# Mutating a minibinder against an Actinomycetota stress responsive protein

The target is a stress responsive protein from Actinomycetota.

Target sequence: MIKHIVAWNFADEAEGADKATNVALAAKALRELPDKVPGILEFEVITPQDGLDTSFDLALYSVFTDADALSGYAVHPAHLPVVALIKARVTGRSVIDYDPAESA

Starting binder sequence: SLLDYLGDPDVFLERLAEYVGVDPDRLVRHFPNFDAEAFIAGVLDLDPDDPRARRFREEFFPRLRERIEERRRRQ

The two are predicted to dock like this:
Amino acid sequence: MIKHIVAWNFADEAEGADKATNVALAAKALRELPDKVPGILEFEVITPQDGLDTSFDLALYSVFTDADALSGYAVHPAHLPVVALIKARVTGRSVIDYDPAESA
Amino acid sequence: SLLDYLGDPDVFLERLAEYVGVDPDRLVRHFPNFDAEAFIAGVLDLDPDDPRARRFREEFFPRLRERIEERRRRQ
């Protein structure tokens, strides 16, 4: 089991749209992936909530069956357009991957 | 853009691995059996009738697949 946690900050404007529009577009594209990509156990797309603190504009909490599933997801044809969409609109990406069994 | 790296399959694979955030050797080991159209539409964001898409499909992608298989055999 591998946990894959990603966070992004978005440009104020990109691809002819403002930040809020671009975050919504990226979130929608991410949320469609579990129906198309095998090996996903959990996939939570996180946008900031009023009244709660955030340092990021968008985050993903995901869990994969194993490292093979995570690598297959990374290059899956359904995922690659989402990578391109997000990269065109963000100023930064942060990631941590870990095996919960190795953290004990 | 990944379009800038359509010369050498090893360079392309390194840039793709960086682009999607995985180790290059793991990318090669777990590289799925995609046809060229998945890359044209998804990674390169090209119309299938674009001359660059035709060159990718006909010239580069066969070399890329062959190189991936070679690297897998070296494990």

All structures and binding outcomes here are computed predictions, with no experiment behind them.

## Pro32Leu/Gly42Tyr

The first candidate mutates Pro32 in the binder's helix 2 and Gly42 in its helix 3. Neither has assignable contacts, because the model cannot place the starting design reliably.

The pair is predicted to improve binding and becomes the running best. Leu32 makes no lasting contact, while Tyr42 rests against target Lys36, Pro77 and Ala78. An aromatic ring offers packing surface that glycine lacks, a plausible explanation, although neither mutation is tested alone.

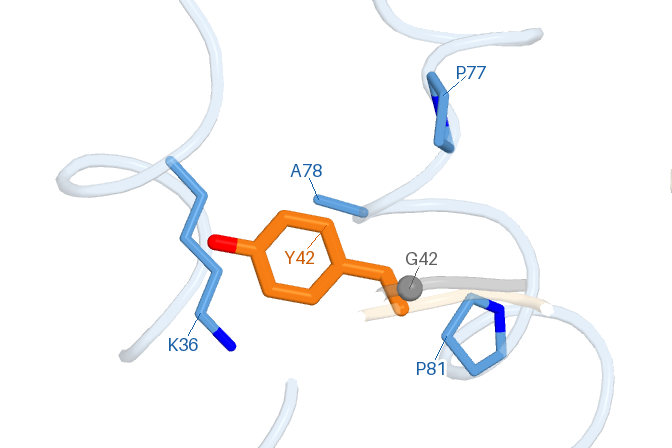
Gly42Tyr near target Lys36, Pro77 and Ala78, with the old binder overlaid on the new pose, the old residue gray, the new one orange and target residues blue. Throughout, dashed lines are the polar contacts of just the one model drawn; a bond that most other predictions lack is treated as absent in the text.

## Arg26Val/Asp35Pro

Binder Arg26, in helix 2, lies against target Val75, whereas the binder's loop residue Asp35 has no steady partner.

By the model, this candidate is more likely to bind, so both mutations carry forward. Val26 now meets target Ser71, and Pro35 stays out of steady contact. Compact valine may fit better than a long, charged arginine, or proline may help by stiffening the loop.

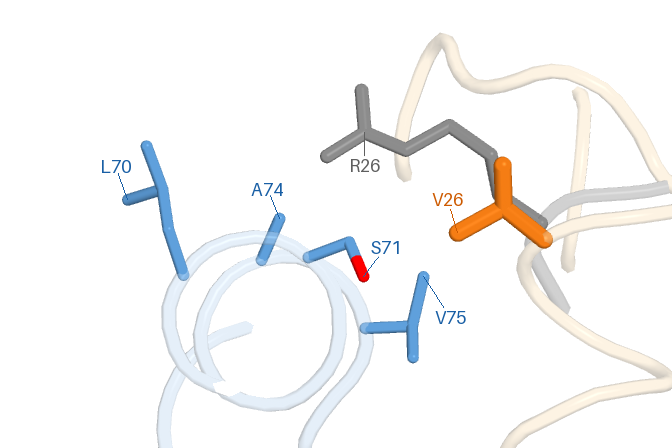
Arg26Val beside target Leu70, Ser71, Ala74 and Val75.

## Tyr42Phe/Val43Pro

Both positions lie in binder helix 3. Tyr42 touches target Lys36, Pro77 and Ala78, and Val43 touches target Pro77 and Leu80.

The change is predicted to be very harmful and is dropped. The model no longer finds a dependable pose. Proline lacks the backbone amide hydrogen that helices use for hydrogen bonding, so it may distort this segment. Losing the tyrosine hydroxyl could also contribute.

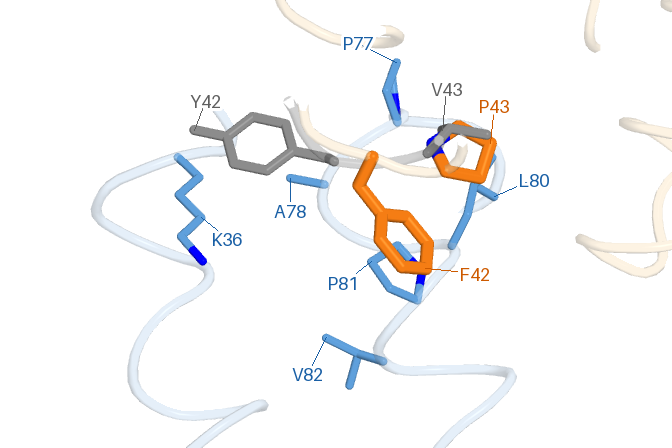
Tyr42Phe/Val43Pro overlaid on the earlier pose, near target Lys36, Pro77, Ala78 and Leu80.

## Val22Leu/Phe34Met

These are binder loop positions. Val22 contacts target Val75, while Phe34 spans target Val75, His76 and Pro77.

Predicted binding is severely impaired, and the running best stays. With no reliable placement, there are no new contacts to inspect. Flexible methionine may be a poor substitute for a flat ring, and the larger leucine may crowd its surroundings.

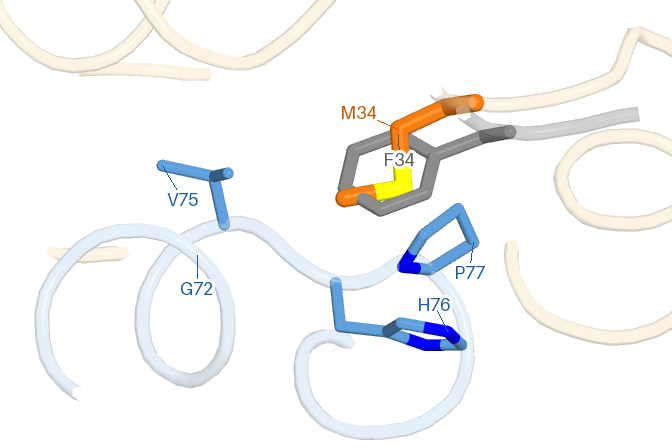
Phe34Met with target Gly72, Val75, His76 and Pro77.

## Leu16Phe/Tyr19Phe

In binder helix 1, Leu16 leans on target Leu80, and Tyr19 on target Leu80 and Ala84.

Together the mutations are predicted to be helpful, and they join the running best. Phe16 reaches target Val75 as well as Leu80. Phe19 sits against target Val83 and Ala84 and makes a backbone hydrogen bond to target Lys87. The phenyl rings probably suit this largely nonpolar helical surface, though their separate effects are unknown.

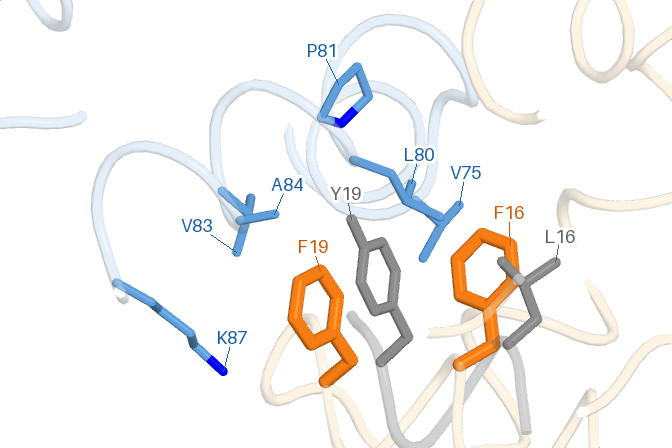
Leu16Phe/Tyr19Phe among target Val75, Leu80, Val83, Ala84 and Lys87.

## Phe19Tyr/Tyr42Ala

This candidate restores tyrosine in helix 1, where Phe19 meets target Val83, Ala84 and Lys87. In helix 3, it removes the ring covering target Lys36, Pro77 and Ala78.

The model rates it much less likely to bind, and it is discarded. Tyr19 retains only the backbone hydrogen bond to target Lys87, and Ala42 touches target Pro77 and Pro81. Despite some gains elsewhere, binder Phe16, Val22 and Phe34 all leave target Val75, suggesting that packing is disturbed well beyond the mutated sites.

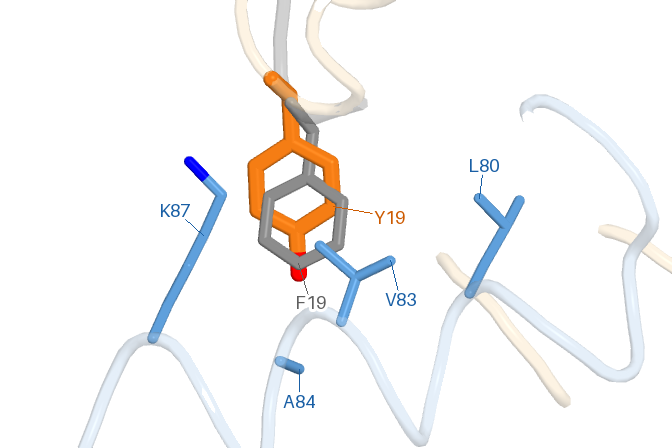
Phe19Tyr with target Leu80, Val83, Ala84 and Lys87.

## Glu18Tyr/Phe19Trp

Binder Glu18, in helix 1, only grazes target Lys87. Its neighbor Phe19 hydrogen-bonds to that lysine through the backbone and covers target Val83 and Ala84.

These larger rings are predicted to impair binding greatly and are not kept. Tyr18 finds no steady partner, while Trp19 keeps the old contacts and adds packing against target Lys87. Elsewhere, binder Val20 loses target Leu80, and binder His30 trades its hydrogen bonds to target Ser71 and Gly72 for one to the Asp68 backbone. The extra bulk may shift the binder, so a local gain can carry a distant cost.

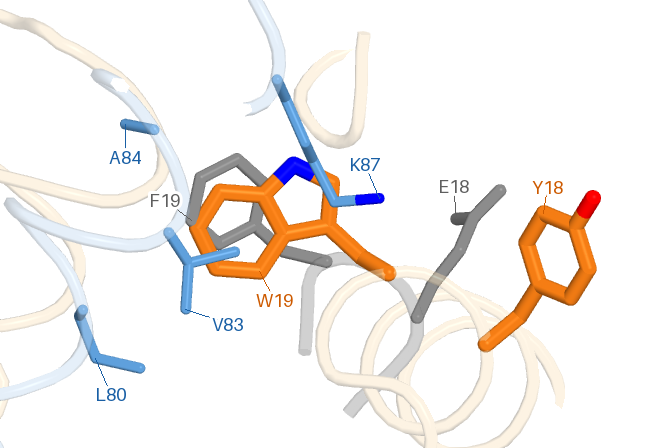
Glu18Tyr/Phe19Trp near target Leu80, Val83, Ala84 and Lys87.

## Val20Ile/Leu27Val

Val20 in binder helix 1 contacts target Leu80, and Leu27 in binder helix 2 contacts target Val75.

Lengthening one and shortening the other is predicted to be harmful, so neither change stays. Ile20 switches to target Val75, which Val27 now hardly reaches and binder Phe16 and Val22 lose. Since both positions remain hydrophobic, shape is the likely problem.

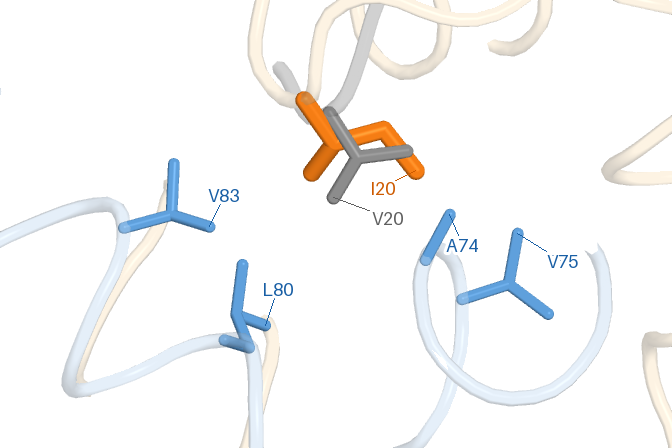
Val20Ile beside target Ala74, Val75, Leu80 and Val83.

## Phe39Gln/Tyr42Phe

Binder Phe39 and Tyr42, in helix 3, both press against target Pro77, and the tyrosine also reaches target Lys36 and Ala78.

This candidate is less likely to bind, by the model, and is set aside. Gln39 only brushes target Val75 and Pro77, Phe42 moves to target Leu80 and Pro81, and binder Val43 loses its packing. Aromatic faces pair well with proline rings, and the mutations appear to undo that arrangement.

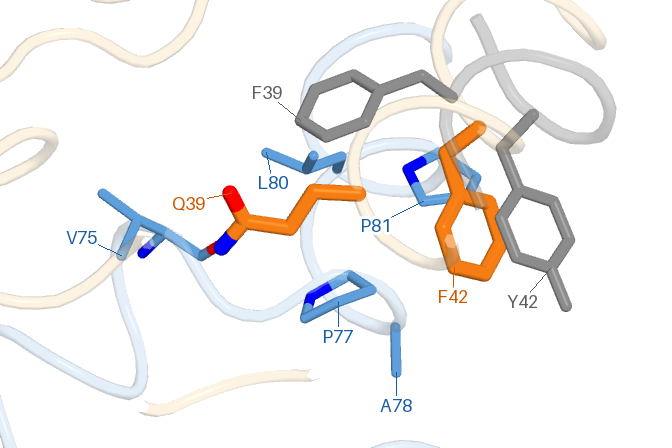
Phe39Gln/Tyr42Phe near target Val75, Pro77, Leu80 and Pro81, with the old binder overlaid on the new pose.

## Phe16Glu/Phe39Gly

Phe16 in binder helix 1 bridges target Val75 and Leu80, while Phe39 in binder helix 3 sits on target Pro77.

Replacing both is predicted to be highly harmful, leaving the running best unchanged. No trustworthy pose emerges. Likely costs include a charge facing nonpolar side chains and a gap left by glycine, which also tends to destabilize helices.

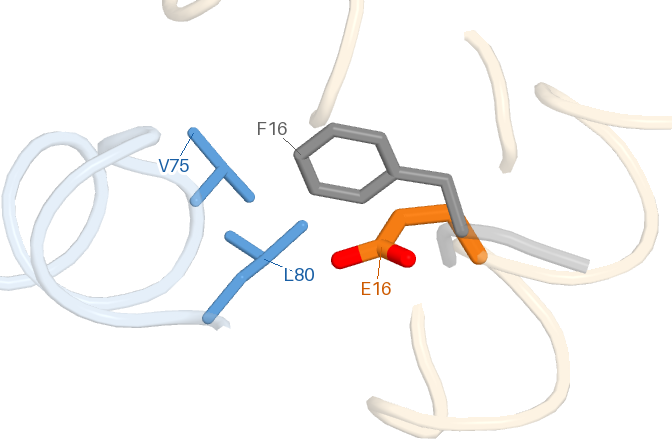
Phe16Glu overlaid on the earlier pose, with target Val75 and Leu80.

## Ala41Arg/Phe61Leu

Neither Ala41 in binder helix 3 nor Phe61 in binder helix 4 consistently touches the target.

The mutations are predicted to impair binding and are dropped. Neither new residue makes a steady contact, yet the interface shifts: for example, binder Phe16 loses target Val75, and binder Tyr42 gains target Pro81. Direct contacts do not explain the result, which might reflect altered packing within the binder.

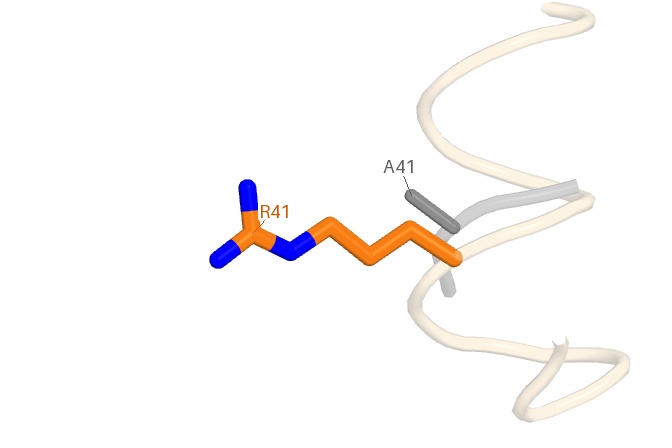
Ala41Arg with the old binder overlaid on the new pose and no target residue near enough to draw.

## Phe34Leu/Phe39Ser

The binder's loop residue Phe34 covers target Val75, His76 and Pro77, sharing that proline with Phe39 of binder helix 3.

By the model, binding becomes far less likely, so both phenylalanines stay. Leu34 holds only target Val75, Ser39 has no lasting contact, and binder Phe16, Val20 and Val22 lose packing too. The smaller side chains probably cannot enclose target Pro77 as the rings do.

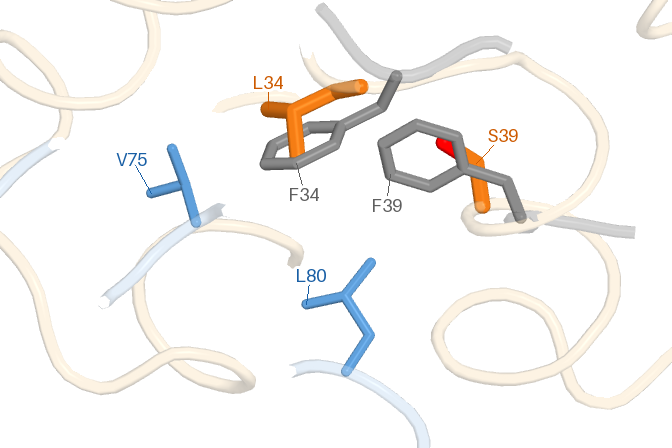
Phe34Leu/Phe39Ser near target Val75 and Leu80, with the old binder overlaid on the new pose.

## Val11Ala/Arg29His

Binder Val11, in helix 1, has no steady target partner. Binder Arg29, in helix 2, forms a salt bridge with target Asp68 and a hydrogen bond to target Ser71.

This candidate is predicted to improve binding and takes over as the running best. Ala11 remains out of steady contact, and His29 hydrogen-bonds to target Asp68. The contacts alone do not explain a gain that comes with losing a salt bridge. Perhaps the less flexible histidine is easier to hold in place, or alanine favors the helix.

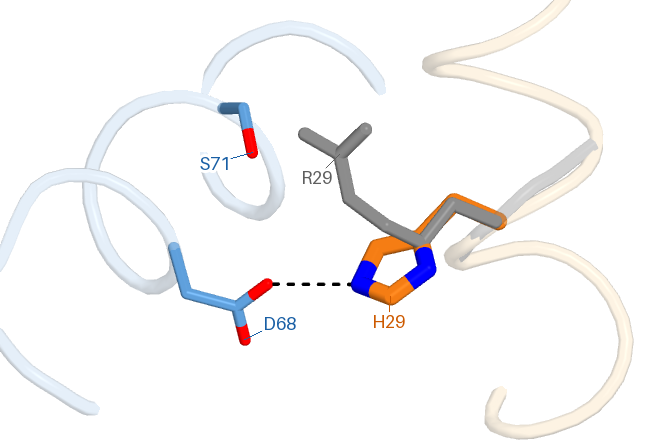
Arg29His with target Asp68 and Ser71.

## Val26Glu/Val43Ala

Val26 in binder helix 2 rests on target Ser71, and Val43 in binder helix 3 on target Pro77 and Leu80.

The predicted harm is large, and both valines are retained. Glu26 just skims target Ser71, while Ala43 makes only faint contact with target Pro77, Leu80 and Pro81. Alanine is probably too short here, and position 26 may disfavor long, charged residues, consistent with the earlier replacement of arginine.

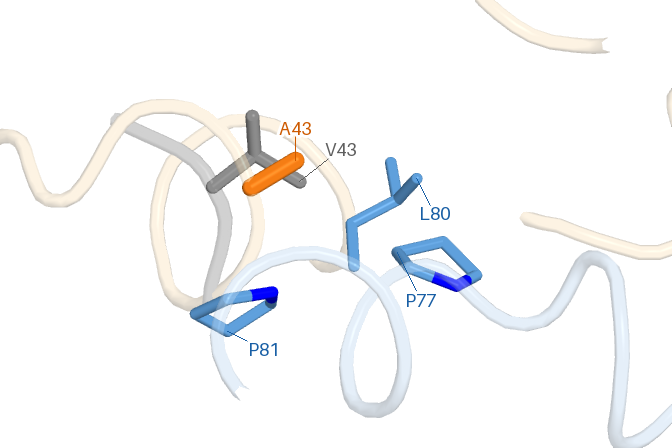
Val43Ala beside target Pro77, Leu80 and Pro81.

## Phe19Arg/Ala38Ser

In the running best, Phe19 of helix 1 contacts target Leu80, Val83, Ala84 and Lys87. Ala38 of binder helix 3 touches target Pro77.

The polar replacements make binding much less likely, by the model, and are discarded. The binder adopts a different pose, with Arg19 grazing target Pro77 and Ser38 against target Ser71. The original nonpolar sites presumably offer these side chains little in return for shedding water.

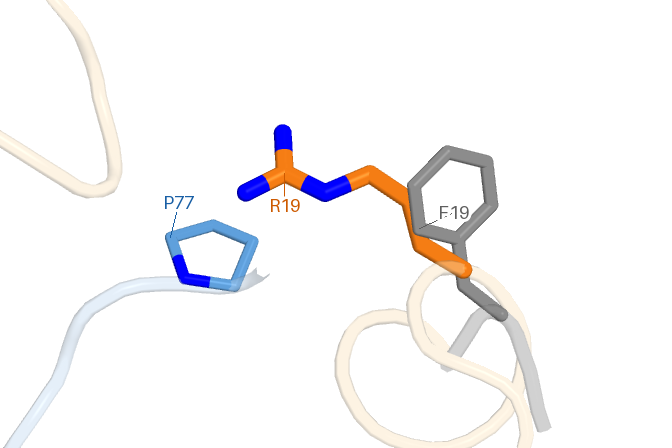
Phe19Arg near target Pro77, with the old binder overlaid on the new pose.

## Glu18Lys/Val20Ala

Both binder helix 1 residues now make only light contact, Glu18 with target Lys87 and Val20 with target Ala74, Val75 and Leu80.

The pair is predicted to be harmful and is not adopted. Lys18 and Ala20 keep the same faint contacts, which leaves the outcome unexplained. Repulsion from target Lys87 or looser packing around the alanine could contribute.

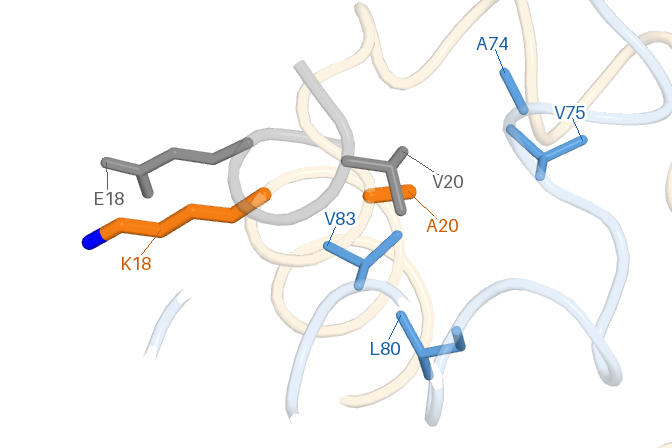
Glu18Lys/Val20Ala near target Ala74, Val75, Leu80 and Val83.

## The final design and what the target wants

The best design overall carries Val11Ala/Leu16Phe/Tyr19Phe/Arg26Val/Arg29His/Pro32Leu/Asp35Pro/Gly42Tyr. By the model, it is far more likely to bind than the start, and its interface is confidently predicted.

Final binder sequence: SLLDYLGDPDAFLERFAEFVGVDPDVLVHHFLNFPAEAFIAYVLDLDPDDPRARRFREEFFPRLRERIEERRRRQ

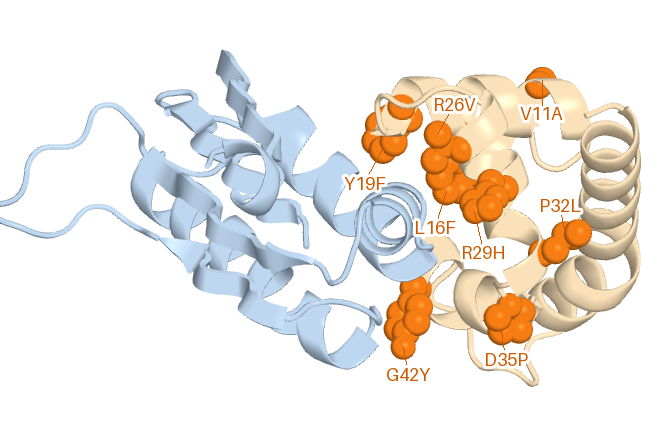
The final complex, with the target pale blue, the binder pale orange and side chains that differ from the start as orange spheres.

The predictions favor aromatic and aliphatic side chains over the target's nonpolar patch around Val75, Pro77 and Leu80. Binder Phe34, Phe39 and Tyr42 surround target Pro77, supported by the binder's smaller Ala38 and Val43. Binder Phe16 joins target Val75 and Leu80, binder Leu27 and Leu2 add to that cover, and binder Phe19 extends it toward target Val83, Ala84 and Lys87.

At the polar edge, the favored binder has a compact Val26 and histidines able to form hydrogen bonds: His29 to target Asp68, and His30 to target Ser71 and the Gly72 backbone.

Because the mutations come in pairs, preferences at single positions remain inferences. With that caution, the predictions argue against charge at binder positions 16 and 19, tryptophan at 19, smaller or polar replacements at 34 and 39, giving up tyrosine at 42, and proline or alanine at 43. They favor side chains that fit their own site while preserving packing across the rest of the interface.